# Designing a minibinder against a Mycolicibacter immunity protein 35 domain

The target is an immunity protein 35 domain-containing protein from Mycolicibacter. Its site centers on a proline-rich loop bordered by strands, with nonpolar side chains and exposed arginines. The structures and binding outcomes described here are all computed, and none is measured.

Target sequence: MSHASAVRGAPIDPELDTVLAEHGWILVDREGWSDTYDWPPSESDTTGDVTYLIITQPVPPLRTCPYRLCLVDGERLLYSTSDALVADLDAIEAYRFQRDKANREPPLNVFVHAALR

Starting binder, 67 residues: MKVTLTSEKGRKFDVEAEKVAEHDGESVVDVKLKSDGRPPIEFSFETGSSEEELIEDLQIAVDYVDQ

The binder's fourth strand pairs with the backbone of target Arg63 and Cys65, while its helix lies against the stretch from Val59 to Leu62. Each design is compared with the parent, the best sequence up to that point.

## 1. Ala61 to Trp

Binder Ala61, on the helix, only grazes target Val59 and Leu62. With tryptophan here, predicted affinity falls, and the parent stays. The ring reaches target Thr56, Leu62 and Cys65, but the binder shifts. Its backbone hydrogen bond to Cys65 and some strand packing disappear, although a backbone bond to target Thr64 forms. The ring probably needs more room than the original pose allows.

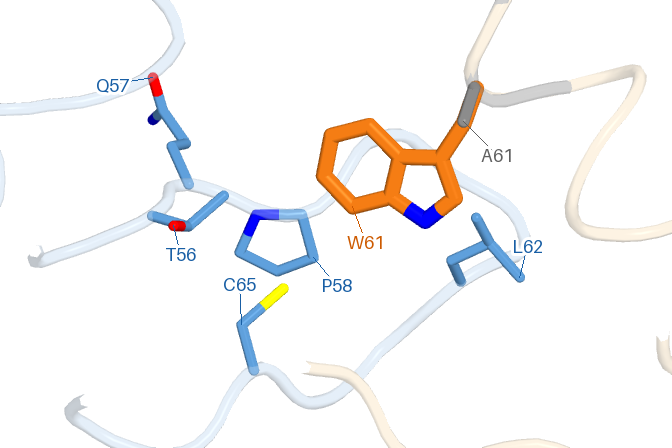
Ala61 to Trp, with the old binder overlaid on the new pose, shows the old side chain in gray, the new in orange, and target residues including Thr56, Leu62 and Cys65 in blue. Each close-up shows one of several predicted models, with close polar atoms joined by dashes; only those that persist from model to model count as bonds in the text.

## 2. Asp30 to Glu

On the third strand, binder Asp30 forms a salt bridge with target Arg68. The change is predicted to be harmless but no improvement, and is not kept. Glutamate makes the same bridge, suggesting that the flexible arginine accommodates either length.

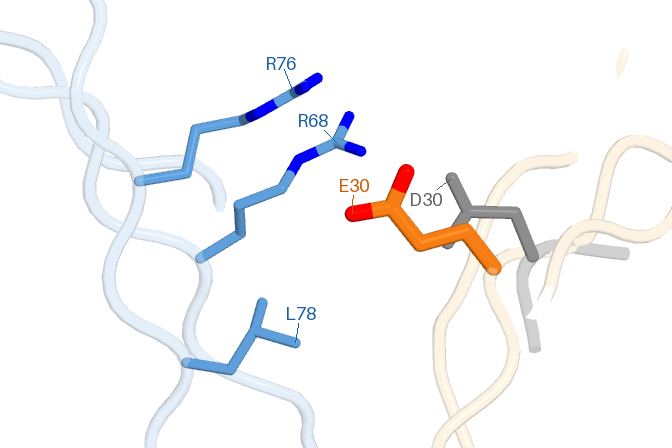
Asp30 to Glu is shown with target Arg68, Arg76 and Leu78.

## 3. Ile41 to Thr, Phe43 to Asp, Asp57 to Leu

Binder Ile41 rests on target Trp33, Phe43 on Val59 and Leu62, and the helix's Asp57 on Leu62. This design comes out far behind in the prediction and is dropped. No reliable pose emerges. Putting polar groups against nonpolar surface may be costly, but the three effects cannot be separated.

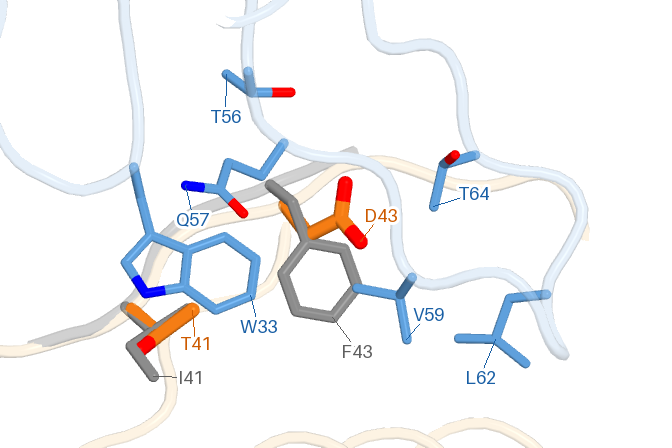
Phe43 to Asp and Ile41 to Thr are overlaid on the parent's pose, near target Trp33, Val59 and Leu62.

## 4. Phe43 to Asn, Ile60 to Leu, Tyr64 to Phe

All three binder residues meet the target loop: Phe43 at Val59 and Leu62, Ile60 at Pro61 and Leu62, and Tyr64 at Val59, Pro60 and Pro61. The combination underperforms in silico, leaving the parent in place. Its placement is uncertain. Polar asparagine is the sharpest chemical departure and a plausible, unproven cause.

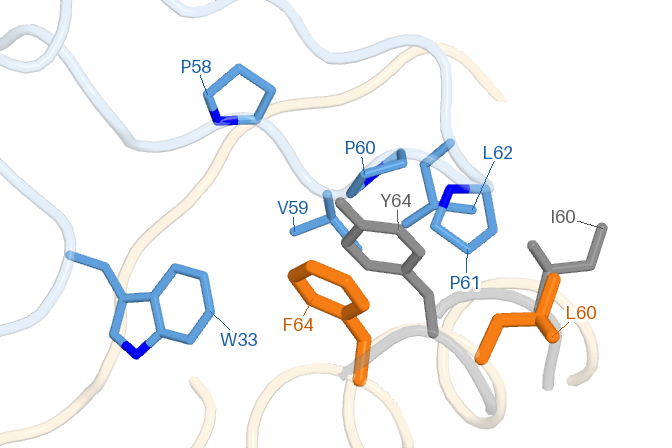
Tyr64 to Phe and Ile60 to Leu appear beside target Val59, Pro60, Pro61 and Leu62.

## 5. Phe45 to Leu, Glu46 to Thr, Asp57 to Leu

Binder Phe45 covers target Leu62 and Thr64, and Asp57 also touches Leu62. Glu46 holds target Arg63 through packing, a salt bridge and a backbone hydrogen bond. The set is computed to be unfavorable and is discarded. The model cannot place it with confidence; shortening two neighboring strand residues may leave too little contact with the loop.

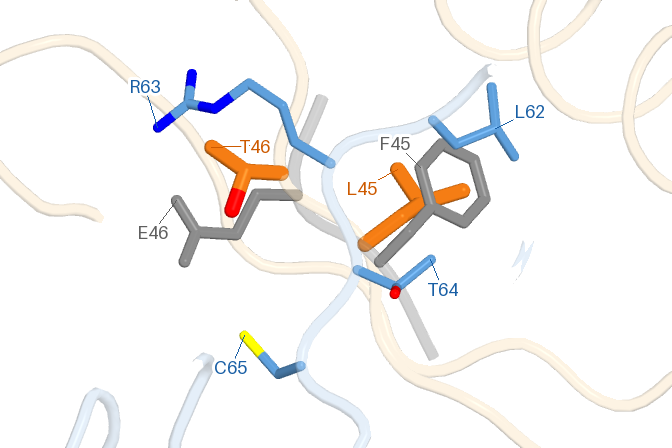
Glu46 to Thr and Phe45 to Leu are drawn with target Leu62, Arg63, Thr64 and Cys65.

## 6. Asp30 to Asn, Phe45 to Tyr, Tyr64 to Leu

In the parent, Asp30 pairs with target Arg68, Phe45 lies on Leu62 and Thr64, and Tyr64 covers Val59 through Pro61. Predicted affinity falls, so none of the changes is retained. Without a dependable pose, the lost charge, the added hydroxyl and the missing ring all remain possible causes.

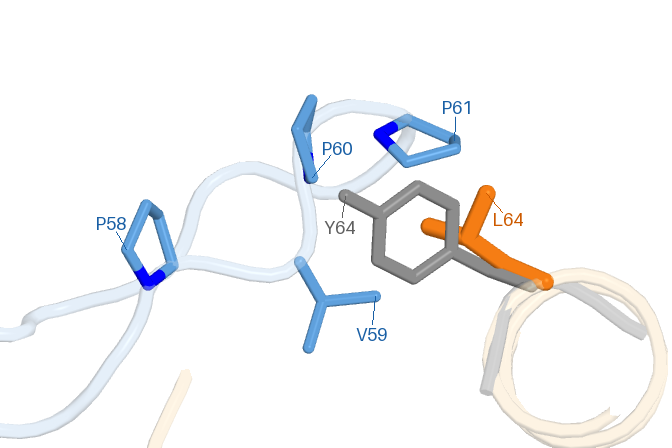
Tyr64 to Leu is superimposed on the parent's pose, beside target Pro58, Val59, Pro60 and Pro61.

## 7. Phe43 to Leu

Binder Phe43, on the fourth strand, contacts target Val59 and Leu62. Leucine comes out ahead in the prediction, and this design becomes the parent. It keeps only the Val59 contact, so the contacts do not explain the gain. A smaller nonpolar side chain may simply fit more easily.

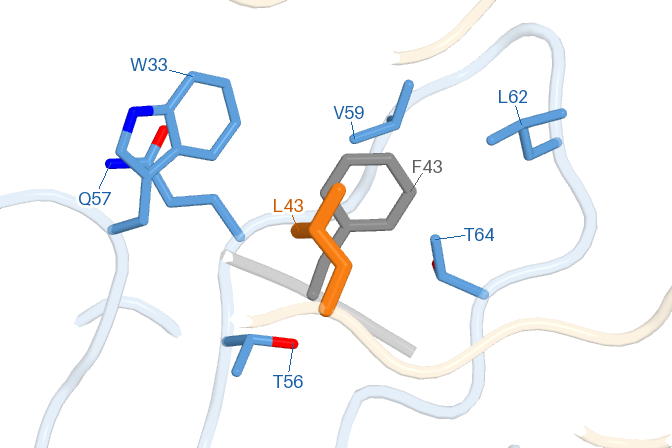
Phe43 to Leu is shown among target residues including Trp33, Val59 and Leu62.

## 8. Glu46 to Tyr

Binder Glu46 lies along target Arg63, making a salt bridge and a backbone hydrogen bond. Predicted affinity is essentially unchanged, and the parent stands. Tyrosine keeps the backbone bond and packs against target Arg63, Cys65 and Leu116. The wider packing may offset the lost bridge.

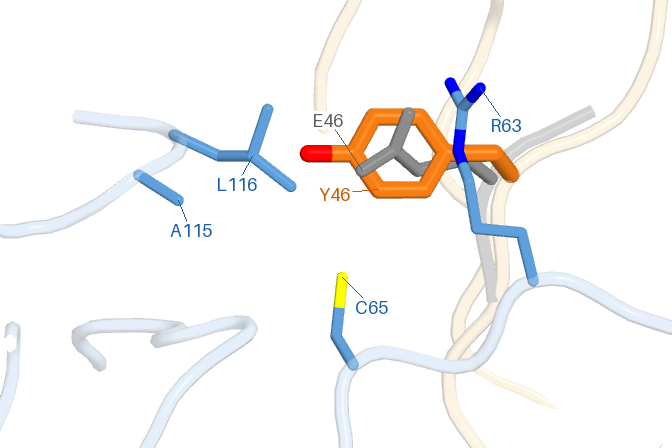
Glu46 to Tyr is drawn with target Arg63, Cys65, Ala115 and Leu116.

## 9. Ser44 to Asn, Glu46 to Trp, Val65 to Tyr

Binder Ser44 hydrogen-bonds to target Arg68 and the Cys65 backbone, Glu46 engages Arg63, and the helix's Val65 touches Trp33. Together the changes outperform the parent in silico, and all carry forward.

Asn44 and Trp46 preserve the backbone pairing while resting on target Leu78 and Arg63, respectively. Tyr65 spans target Trp33 and Val59 and hydrogen-bonds to the Gln57 backbone. These additions seem to outweigh the loss of the salt bridges from binder positions 30 and 46 and of Leu43's contact with target Val59. No single change can be credited.

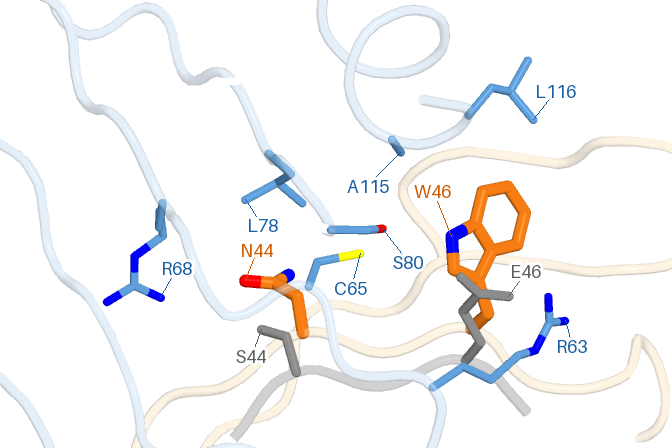
Ser44 to Asn and Glu46 to Trp appear with target Arg63, Cys65, Arg68 and Leu78.

## 10. Ile60 to Lys

From the helix, binder Ile60 presses against target Pro61 and Leu62. Lysine is predicted to be harmful and is not adopted. It touches the same residues, so the likely cost is a flexible, charged side chain on a nonpolar patch.

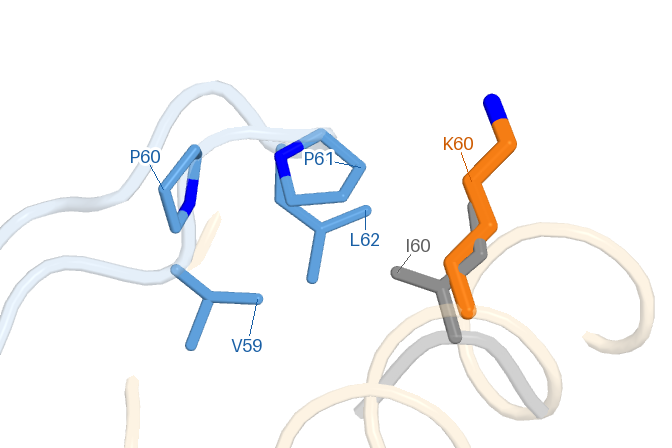
Ile60 to Lys faces target Val59, Pro60, Pro61 and Leu62.

## 11. Phe45 to Asp

Binder Phe45 sits amid the paired strand, against target Leu62 and, in the starting design, Thr64. Predicted affinity falls steeply, and phenylalanine stays. No trustworthy pose remains. Aspartate probably removes central hydrophobic packing and leaves a charge where water has little access.

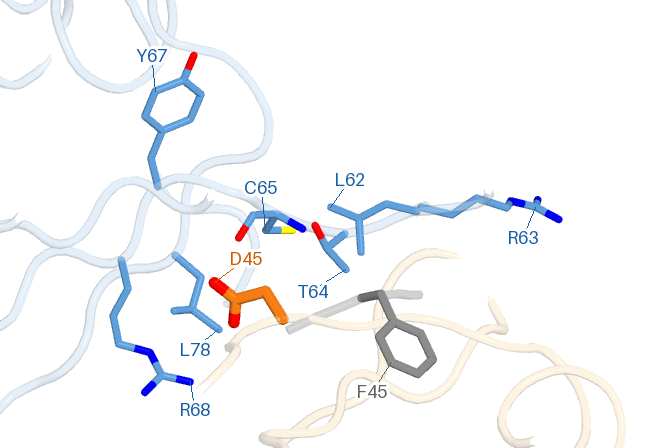
Phe45 to Asp is shown near target Leu62, Arg63, Thr64 and Cys65.

## 12. Glu26 to Asp, Glu42 to Lys, Tyr65 to Phe

Binder Glu26 and Glu42 form salt bridges with target Arg63 and Arg68, respectively. Tyr65 contacts target Trp33, Val59 and the Gln57 backbone. The design is computed to be strongly unfavorable and is set aside.

Asp26 keeps its bridge, but Lys42 merely brushes target Thr56, and Phe65 retains its packing without the hydrogen bond. Binder Asp30 regains target Arg68, while contact with Leu78 passes from Asn44 to Val28. The reversed charge near Arg68 and the missing hydroxyl could both contribute.

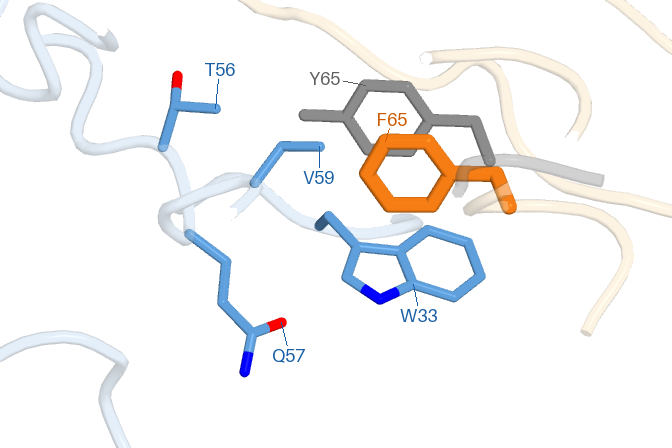
Tyr65 to Phe is drawn with target Trp33, Thr56, Gln57 and Val59.

## 13. Glu26 to Gln, Glu42 to His, Ile60 to Phe

The two binder glutamates pair with target Arg63 and Arg68, and Ile60 meets Pro61 and Leu62. This variant comes out behind in the prediction, and the parent holds. Gln26 hydrogen-bonds to target Arg63, His42 makes a backbone bond to Thr56, and Phe60 spreads across Val59 through Leu62. Binder Asp30 and Leu43 recover their earlier contacts. Removing two acids near arginines may cost more than this returns, though the larger ring could also fit poorly.

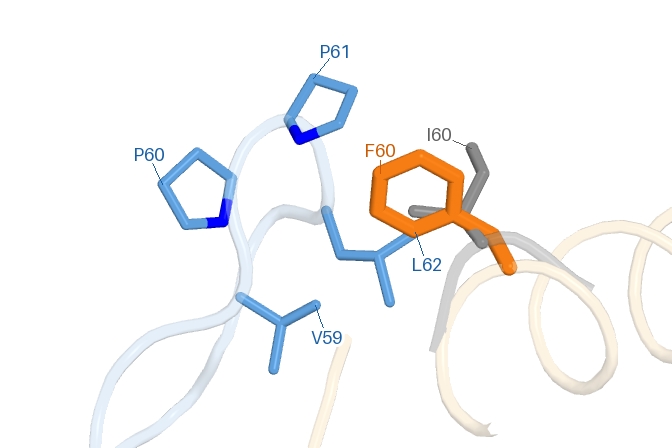
Ile60 to Phe lies beside target Val59, Pro60, Pro61 and Leu62.

## 14. Pro39 to Arg

Binder Pro39 sits in a loop and has no lasting contact with the target. Arginine is predicted to be helpful and joins the parent. It forms salt bridges with target Asp29 and Glu31 and packs along the latter, while binder Tyr64 gains a hydrogen bond to target Gln57. The benefit likely comes from a long, positive side chain reaching an unused acidic patch.

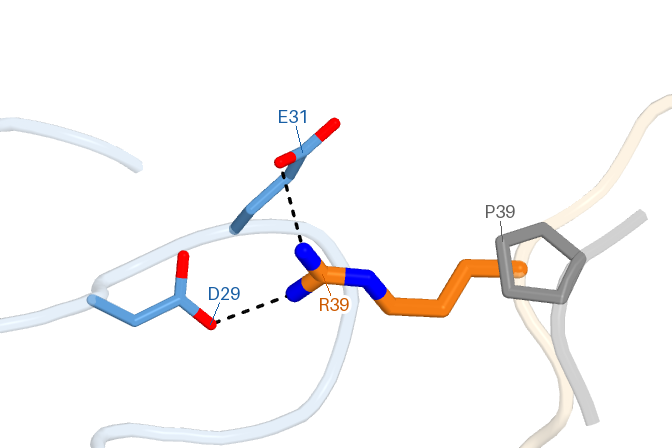
Pro39 to Arg is shown with target Asp29 and Glu31.

## 15. Asn44 to Phe

Binder Asn44 pairs with the backbone of target Cys65 and touches Leu78. The variant underperforms badly in silico, so asparagine remains. Phenylalanine keeps both contacts and packs against target Arg68. Elsewhere, binder Phe45 gains contact with target Thr64 and Tyr64 trades Gln57 packing for Trp33, while Glu42 loses its backbone bond to Thr56. The ring may crowd a spot that suits the smaller, polar serine and asparagine.

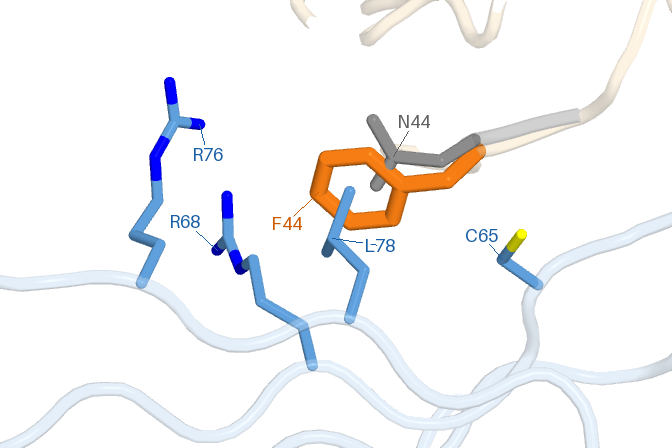
Asn44 to Phe appears with target Cys65, Arg68, Arg76 and Leu78.

## 16. Val20 to Ile, Ser27 to Lys, Val28 to Leu

On the second and third strands, binder Val20 just skims target Arg76, Ser27 makes no consistent contact, and Val28 lightly touches Leu78. Predicted affinity rises, and all three changes are kept. Ile20 reaches target Leu116, Leu28 covers Leu78 and Leu116, and Lys27 still has no stable partner. Binder Asp30 again bridges to target Arg68, and Phe45 contacts Thr64. Fuller coverage of the two leucines is a plausible reason, although no change is tested alone.

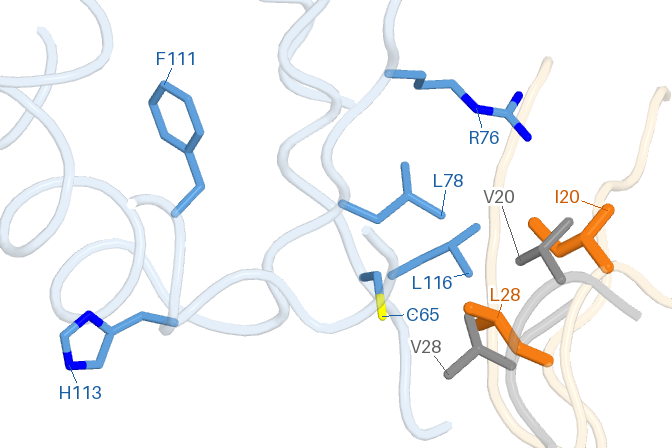
Val28 to Leu and Val20 to Ile are drawn with target residues including Arg76, Leu78 and Leu116.

## What this target wants from a binder

Design 16 is the best overall, coming out far ahead of the start in the prediction, with a confidently modelled interface. It carries Ile20, Lys27, Leu28, Arg39, Leu43, Asn44, Trp46 and Tyr65.

Final binder: MKVTLTSEKGRKFDVEAEKIAEHDGEKLVDVKLKSDGRRPIELNFWTGSSEEELIEDLQIAVDYYDQ

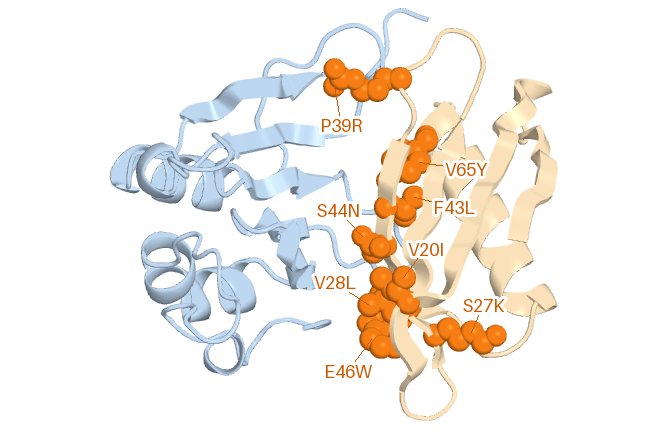
The final complex shows the target in pale blue, the binder in pale orange, and side chains that differ from the start as orange spheres.

The predictions favor a strand paired with the backbone of target Arg63 and Cys65, with nonpolar side chains covering the loop. Binder Phe45 and Ile60 meet target Leu62, Leu43 and Tyr64 meet Val59, and Ile41 and Tyr65 meet Trp33. Position 44 suits a small polar residue, while 46 accepts glutamate or an aromatic ring against Arg63.

Around this core, the predictions favor arginine at binder position 39 for target Asp29 and Glu31. With evidence from combined changes, they also support acids at 26, 30 and 42 facing the arginines, larger aliphatic residues at 20 and 28 over target Leu78 and Leu116, and a hydrogen-bonding tyrosine at 65. They argue against aspartate at 45, lysine at 60, and bulky rings at 44 or 61, even where those rings touch more of the target.